The target is a mannose-6-phosphate isomerase-like protein of the cupin superfamily.

Target sequence: MGERFQVKRIQVKPRAKLSVQLHRHRAEHWVVVQGVAEVLNGDKTMTLLENESTYIPIGAKHALSNPSDTELLEIIEVQTGSYLGEDDIVRFEDDYGRV

Starting nanobody, numbered sequentially along the chain: QVQLVESGGGPVEAGGSLRLSCAASGRTSSLIIMAWFRQAPGKEREFLSVLVGGVTPISIADSVKGRFTMSRDPAKITVYLQMNGLKPEDTAVYYCAAGQLGNEEETEQTLKFDDWGQGTQVTVSS

Computed backbone of the complex, before any changes:
Amino acid sequence: MGERFQVKRIQVKPRAKLSVQLHRHRAEHWVVVQGVAEVLNGDKTMTLLENESTYIPIGAKHALSNPSDTELLEIIEVQTGSYLGEDDIVRFEDDYGRV
Amino acid sequence: QVQLVESGGGPVEAGGSLRLSCAASGRTSSLIIMAWFRQAPGKEREFLSVLVGGVTPISIADSVKGRFTMSRDPAKITVYLQMNGLKPEDTAVYYCAAGQLGNEEETEQTLKFDDWGQGTQVTVSS
């Protein structure tokens, strides 16, 4: 079994949103390092401030948006799981993600 | 480049505790990310915990959750792994690793852990 983690920095422009998605083989931790995040995590909606974080379990629906009109949102995402390929994604804002 | 030295390993009885240290030296960028890993004989390296920015760890592997706690000395680039309730299956070489974000201005950037210590052995007897 090879290494099963990856760390990414993600920047989200003012007022931008990422689609609702889930991953079948990985979990994620998100840490806000700049700005304010609005987060969907499973059935919970939350606001995360700088240095706050959330754990997104395998299979949980999640979304990330930047509610600020002016400030960049920057998070660190830690991925863990059996498969970390970029094709492990199910999106819910189109018909493909719902089937 | 960052030099990393782990210490604090050794033999310990099951149920016991150890505190590992990883001292970092050298030049660091504005954001350094430090992590603990372990590798048991004949097994793949296992990620345990990572600490981003401040003193709050952002990830703990399920296999050690509730037993291991990562922390950092904010006055120096030293991270700790407090290991409680040790079990024989925790026997491994424990490694500290560091990654730094580059100067790239990209929407998404993958971090590489390029700096690794030589490891410290933890042996848990039953």
């Amino acid at each position: 079994m090879g290494e099963r983690f990856q760390v990414k920095r993600i920047q989200v422009k003012p007022r931008a949103k990422l689609s609702v998605q889930l991953h079948r083989h990985r979990a994620e931790h998100w840490v806000v390092v700049q700005g304010v995040a609005e987060v969907l995590n499973g059935d919970k909606t939350m606001t995360l401030l700088e240095n706050e974080s959330t754990y997104i379990p395998i299979g949980a629906k999640h979304a990330l948006s930047n509610p600020s009109d002016t400030e960049l949102l920057e998070i660190i995402e830690v991925q863990t799981g059996s498969y970390l390929g970029e094709d492990d994604i199910v999106r819910f804002e189109d018909d493909y993600g719902r089937v | 480049q960052v030099q990393l030295v782990e210490s604090g390993g050794g033999p310990v009885e099951a149920g016991g505790s150890l505190r590992l240290s990883c001292a970092a030296s050298g030049r660091t960028s504005s954001l350094i990310i430090m992590a603990w890993f372990r590798q048991a004989p004949g097994k793949e390296r296992e990620f345990l915990s990572v600490l981003v920015g401040g003193v709050t760890p952002i990830s703990i592997a399920d296999s050690v959750k509730g037993r291991f706690t990562m922390s950092r000395d904010p006055a120096k680039i030293t991270v700790y792994l407090q290991m409680n309730g040790l079990k024989p299956e925790d026997t491994a070489v424990y490694y500290c690793a560091a990654g730094q974000l580059g100067n790239e201005e990209e929407t998404e950037q993958t971090l590489k852990f390029d700096d690794w210590g030589q490891g410290t052995q933890v042996t848990v007897s039953s």

All structures and binding changes here are computed rather than measured, and reflect how a prediction model rates each variant's interface.

## Mutant 1

Q: What happens when the starting nanobody, the first parent sequence, takes S59L in CDR2 with E108R and F113N in CDR3?

A: Predicted affinity falls. In the parent, S59 rests on target H29, E108 forms a salt bridge with target K8, and F113 packs against target F5 and V7. The model cannot place the mutant reliably. Reversing the charge beside K8 and removing a hydrophobic ring are both plausible causes.

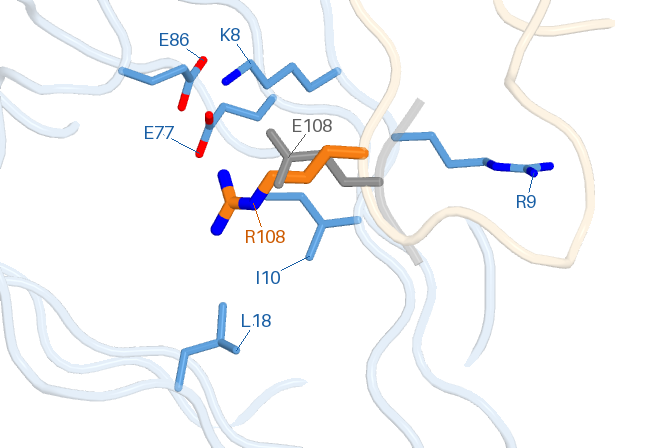
E108R near target K8, R9 and E86, with the old side chain gray, the new one orange and target residues blue. Only one of the repeated predictions is pictured each time, with dashes for its possible hydrogen bonds; only those that persist from model to model count as bonds in the text.

## Mutant 2

Q: How do T28I, V55A and E106Y, one in each CDR, affect the design?

A: The mutant scores below the parent sequence. Binder T28 and V55 have no consistent contact, and E106 only grazes target Q11. These sparse contacts do not explain why the mutant's binding mode becomes uncertain.

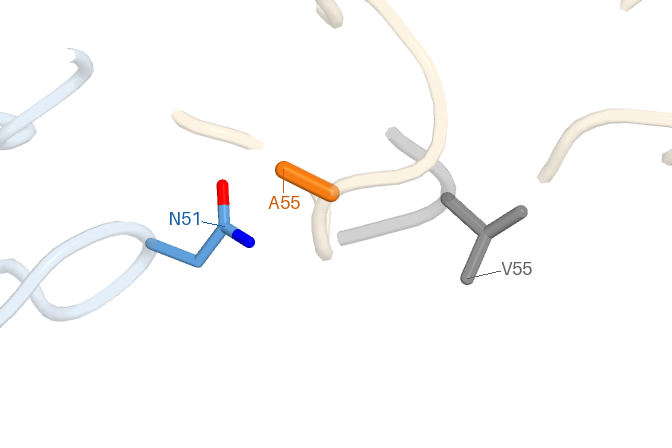
V55A near target N51, with the mutant laid onto the parent's pose.

## Mutant 3

Q: What follows from L31I in CDR1 with V52I and I58T in CDR2?

A: Binding becomes less likely, by the model. Binder L31 brushes target I76, and V52 packs against it. I58 covers target V31 and V78 while its backbone hydrogen-bonds to target H29. No dependable complex emerges, perhaps because a smaller, polar threonine suits this hydrophobic patch poorly, though the three changes cannot be separated.

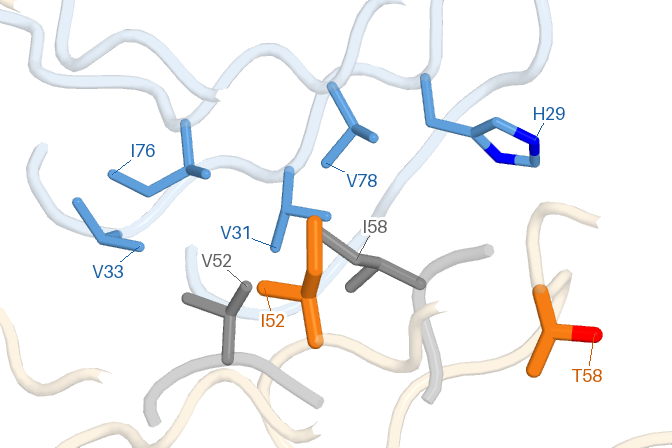
V52I and I58T beside target H29, V31, V33, I76 and V78.

## Mutant 4

Q: What does L111R do on its own in CDR3?

A: It lowers predicted affinity. Binder L111 pairs backbone to backbone with target V7 and packs against it, whereas the arginine mutant has no reliable placement. A long, charged side chain probably fits badly against this nonpolar residue.

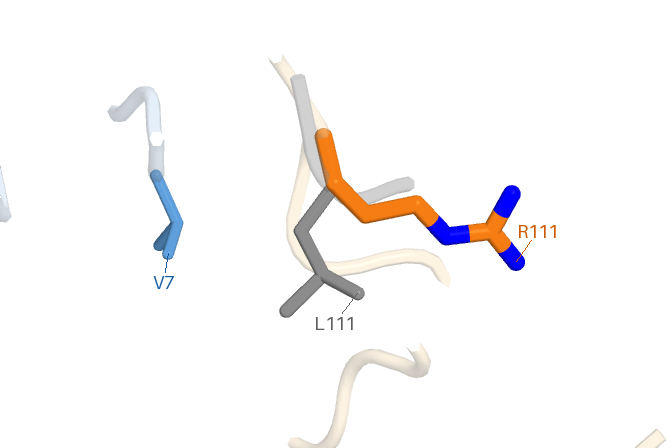
L111R next to target V7.

## Mutant 5

Q: How does CDR3 respond to T107S, L111H and F113I?

A: This combination scores below the parent sequence. Binder T107 and L111 make backbone hydrogen bonds to target Q11 and V7, and F113 lies on target F5 and V7. The mutant's position is unresolved. A more polar residue at 111 and a smaller one at 113 may both weaken the packing around V7.

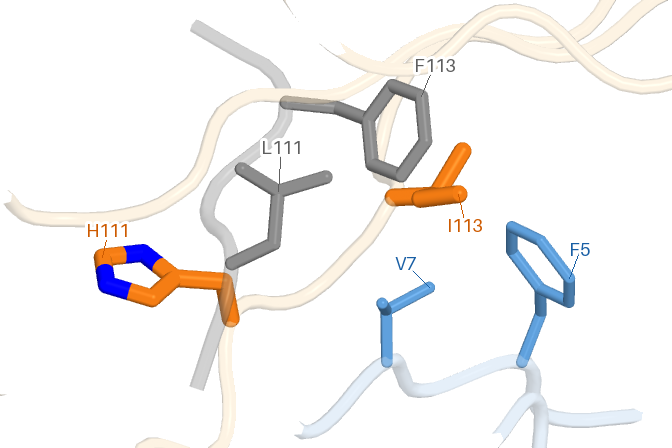
L111H and F113I beside target F5 and V7.

## Mutant 6

Q: What is the effect of two tyrosines, I58Y in CDR2 and E108Y in CDR3?

A: Predicted affinity drops, and the model settles on no clear arrangement. Tyrosine cannot reproduce the salt bridge from binder E108 to target K8, and it may be too bulky where I58 meets target V31 and V78. Either could be responsible.

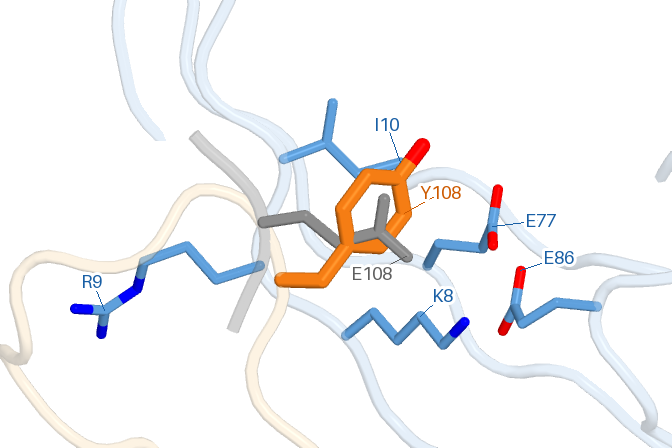
E108Y near target K8, R9, I10, E77 and E86.

## Mutant 7

Q: What comes of the single CDR3 change E106S?

A: The mutant scores about level with the parent sequence, which stays in place. Serine grazes target Q11 just as glutamate does, suggesting that this side chain contributes little here. Elsewhere, binder V55 gains contact with target V31 and N51, and I58 replaces S59 against target H29.

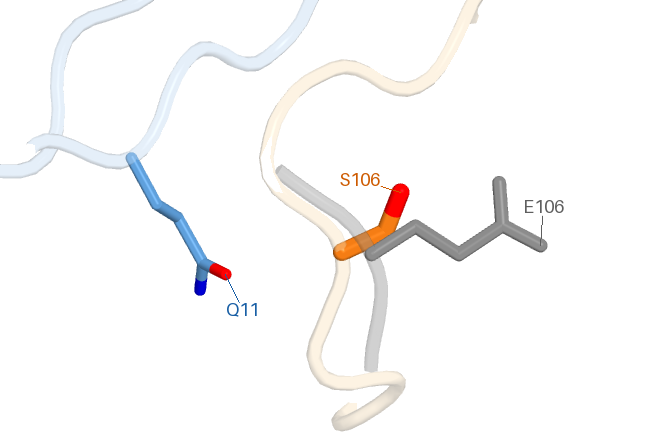
E106S beside target Q11.

## Mutant 8

Q: And the neighboring change, T107I?

A: The design is less likely to bind, by the model, and its pose becomes uncertain. Binder T107 holds target Q11 through a backbone hydrogen bond, which isoleucine could also make in principle. That contact alone does not explain the result.

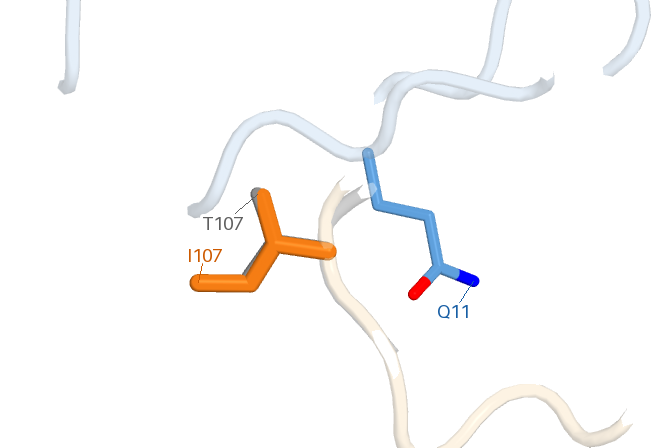
T107I beside target Q11.

## Mutant 9

Q: How does the design fare with L31R in CDR1 and G54N in CDR2?

A: Predicted affinity rises, and this mutant becomes the parent sequence. Where binder L31 only brushes target I76, R31 forms a salt bridge with target E74, although it also approaches the positive target R9. Position 54 has no stable contact before or after.

Binder L111 gains packing on target K8, while F47 leaves target T80, V50 leaves target V78, and I58 loses its backbone bond to target H29. The salt bridge is the likeliest source of the gain, but neither change is tested alone.

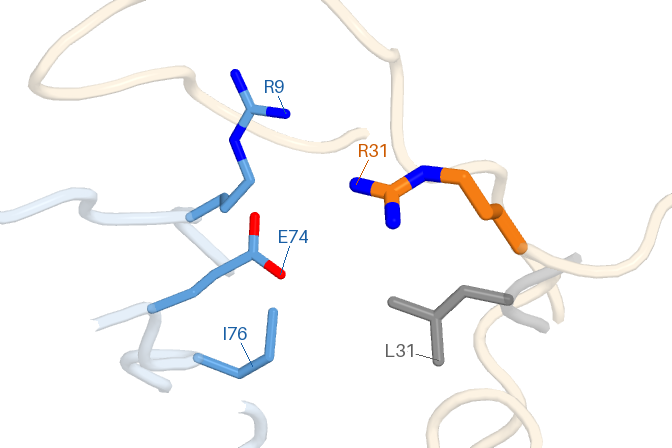
L31R among target R9, E74 and I76.

## Mutant 10

Q: What do V55A in CDR2 and G102P and Q109E in CDR3 do together?

A: They score above the parent sequence, and all three are carried forward. Binder E109 retains the backbone pairing with target R9 and turns glutamine's hydrogen bond into a salt bridge. P102 keeps glycine's backbone bond to R9 and adds packing against it. Position 55 shifts from target V33 to target N51.

Binder I33, V52 and I58 gain packing on target I76, V31 and H29, respectively, while L101 and L111 give up packing on target R9 and K8. An acid and a rigid proline around R9 plausibly help, though the credit belongs to the set.

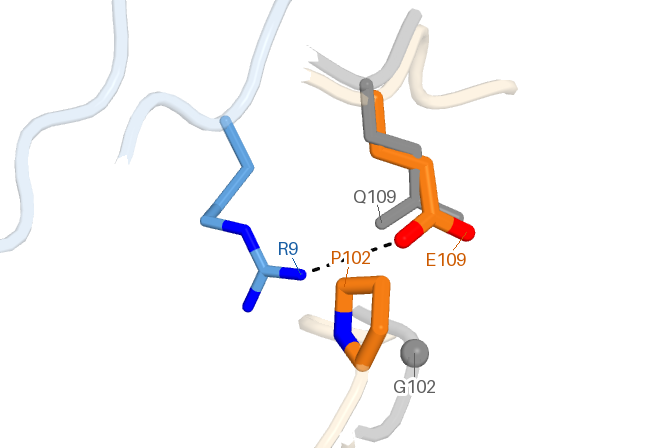
Q109E and G102P around target R9.

## Mutant 11

Q: What results from N54Q in CDR2 with E106W in CDR3?

A: Predicted affinity falls sharply. In this parent, N54 lightly touches target N51, and the backbone of E106 hydrogen-bonds to target Q11. The mutant cannot be positioned with confidence. Since serine is tolerated at 106 in the starting design, tryptophan's bulk is a suspect, but N54Q may contribute.

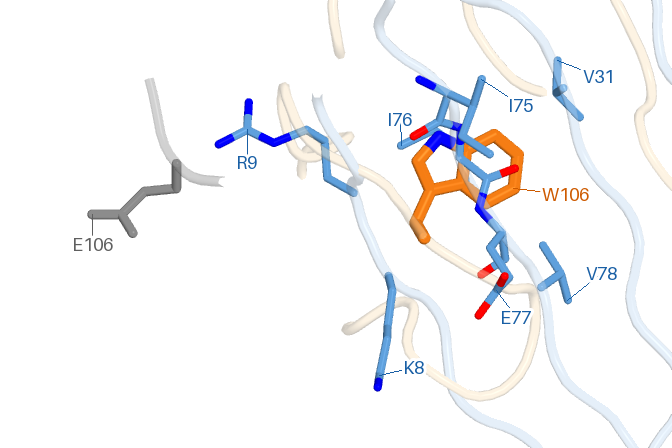
E106W near target K8, R9, I76 and E77, with the mutant laid onto the parent's pose.

## Mutant 12

Q: What does L111R do in the current parent sequence?

A: The mutant scores far below it and has no trustworthy pose. Binder L111 now packs on target R9 as well as V7. Arginine would put a positive charge against both a nonpolar side chain and another arginine, which may explain the loss.

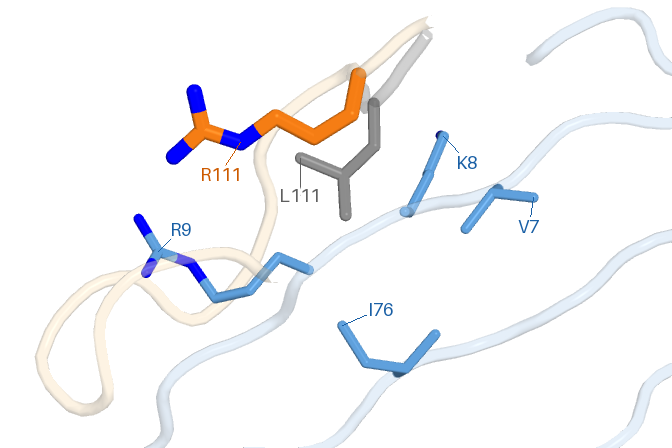
L111R near target V7, K8, R9 and I76, with the mutant laid onto the parent's pose.

## Mutant 13

Q: How do L101F, E106V and T107L in CDR3 compare with the parent sequence?

A: They make binding less likely, by the model. Binder F101 keeps leucine's contact with target I76 and also reaches target K8 and R9, but P102 and L111 stop packing on R9. V106 lacks the backbone bond to target Q11, while L107 preserves its own. The larger ring may displace useful contacts around R9.

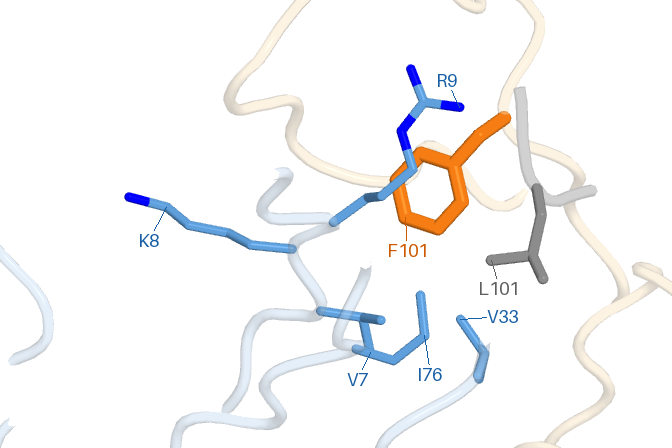
L101F among target V7, K8, R9, V33 and I76.

## Mutant 14

Q: What is the result of I33N in CDR1 with L111F in CDR3?

A: Predicted affinity drops steeply, with no well-defined complex. Binder I33 packs on target I76, a role that suits polar asparagine poorly. Phenylalanine keeps position 111 hydrophobic but may be too large for leucine's place against target V7 and R9. Their separate effects are unknown.

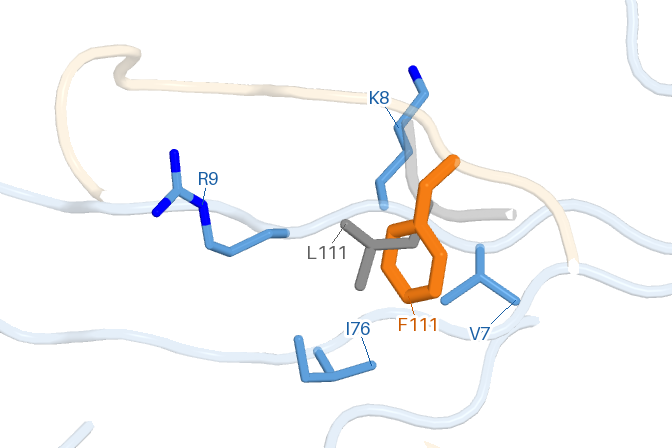
L111F near target V7, K8, R9 and I76.

## Mutant 15

Q: What happens with V50A in CDR2 and E109R in CDR3?

A: The pair scores below the parent sequence. Binder R109 keeps the backbone pairing with target R9, but a like charge replaces the salt bridge, a probable cost. A50 loses valine's faint contact with target V78. Although binder E106 now bridges to R9 and I58 reaches V78, I33 and V52 no longer pack on target I76, and V52 also leaves target V31.

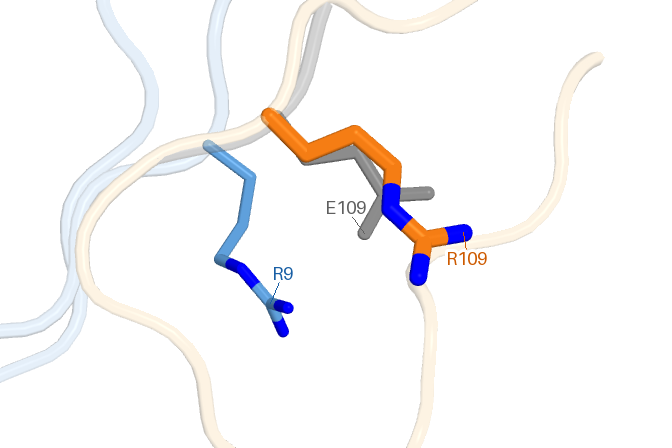
E109R beside target R9.

## Mutant 16

Q: How does the model rate N54D and T56G in CDR2 with F113L in CDR3?

A: It finds the mutant much less likely to bind. Binder D54 loses a light touch on target N51, while G56 retains one. L113 still meets target V7 but no longer packs on target F5. Binder F47 also leaves F5 and meets target H29, and I33 and V52 lose packing on target I76 and V31.

A new salt bridge from binder E44 to target R4 does not compensate. Uncovering F5 may be the main cost.

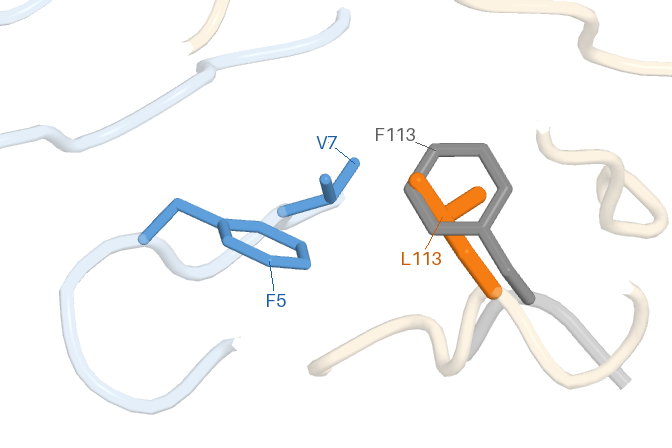
F113L beside target F5 and V7.

## Mutant 17

Q: What do two threonine-to-serine changes, T56S in CDR2 and T110S in CDR3, produce?

A: Predicted affinity declines. Position 56 skims target N51 either way. Binder T110 packs on target Q6, whereas S110 only brushes Q6, V7 and K8. Threonine's extra methyl group and its preference for extended strands may both matter here.

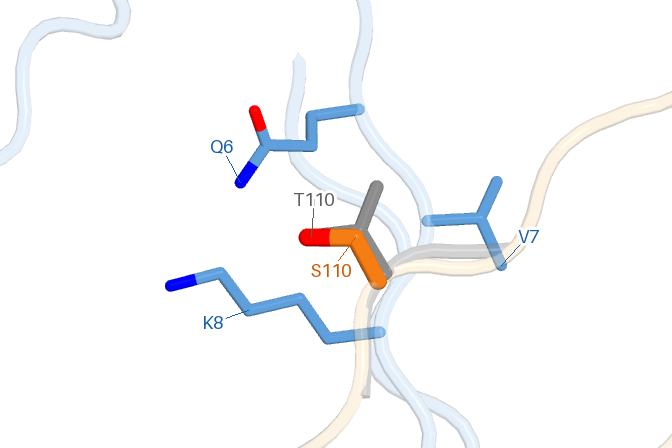
T110S beside target Q6, V7 and K8.

## Mutant 18

Q: What does G99V do near the start of CDR3?

A: The mutant scores above the parent sequence and replaces it. Neither glycine nor valine has a lasting target contact, so the benefit appears indirect, perhaps through a less flexible loop. Binder E109 gains packing on target R9 and E44 on target M1, while I58 loses target V31.

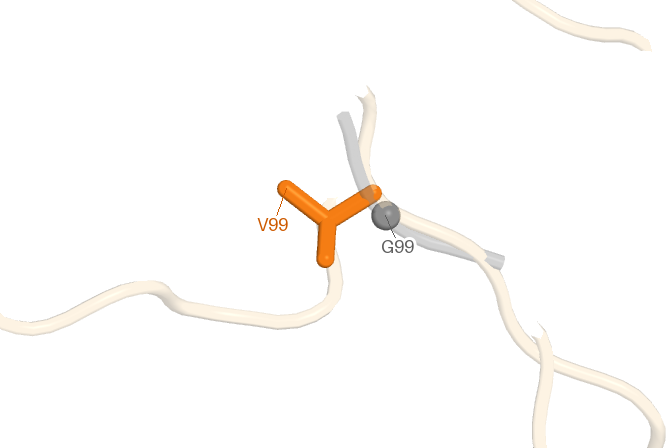
G99V, with no target residue close enough to be drawn.

## Mutant 19

Q: What follows from A55G and I58T in CDR2 with E109R in CDR3?

A: The mutant is far less likely to bind, by the model. Binder G55 only grazes target N51, where alanine packs, and T58 trades packing on target H29 for a faint touch on target S53. R109 keeps its backbone bond but loses the packing and salt bridge with target R9.

Binder V52 leaves target V31 and I76, F47 moves from target F5 toward H29 and T80, and E44 gains target R4. Charge repulsion and reduced CDR2 packing probably add up.

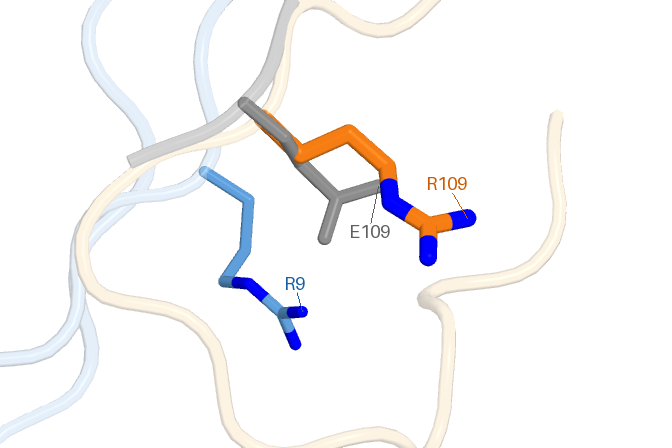
E109R next to target R9.

## The resulting design

Mutant 18 is the best overall, carrying L31R, G54N, V55A, G99V, G102P and Q109E. It scores far above the starting nanobody, and its interface is predicted with confidence.

Final sequence: QVQLVESGGGPVEAGGSLRLSCAASGRTSSRIIMAWFRQAPGKEREFLSVLVGNATPISIADSVKGRFTMSRDPAKITVYLQMNGLKPEDTAVYYCAAVQLPNEEETEETLKFDDWGQGTQVTVSS

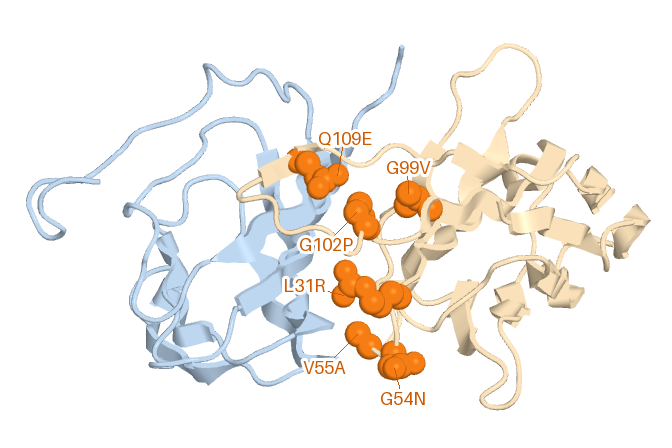
The whole final complex, with the target pale blue, the binder pale orange and the side chains that differ from the start as orange spheres.

## What the predictions favor

The predictions favor a CDR3 that runs alongside the target's strand, with binder 107, 109 and 111 pairing backbone to backbone with target Q11, R9 and V7. Threonine is preferred to isoleucine at 107, leucine to arginine at 111, and probably threonine at 110, against target Q6. Valine at 99 helps without a direct contact.

Complementary charges accompany this pairing: binder E108 faces target K8, E109 faces target R9, and R31 faces target E74. Binder P102 also packs on R9. These preferences come from combined changes, so their individual weights are uncertain.

Hydrophobic side chains carry much of the rest. Binder F37, F47 and F113 surround target F5, while I33, V52 and L101 cover target I76. Binder A55 and I58 rest on target N51 and H29.

The predictions argue most directly against arginine at 111. Less directly, they discourage arginine at 108 or 109, smaller residues at 113, polar residues at 33 or 58, and bulky rings at 101, 106 or 111.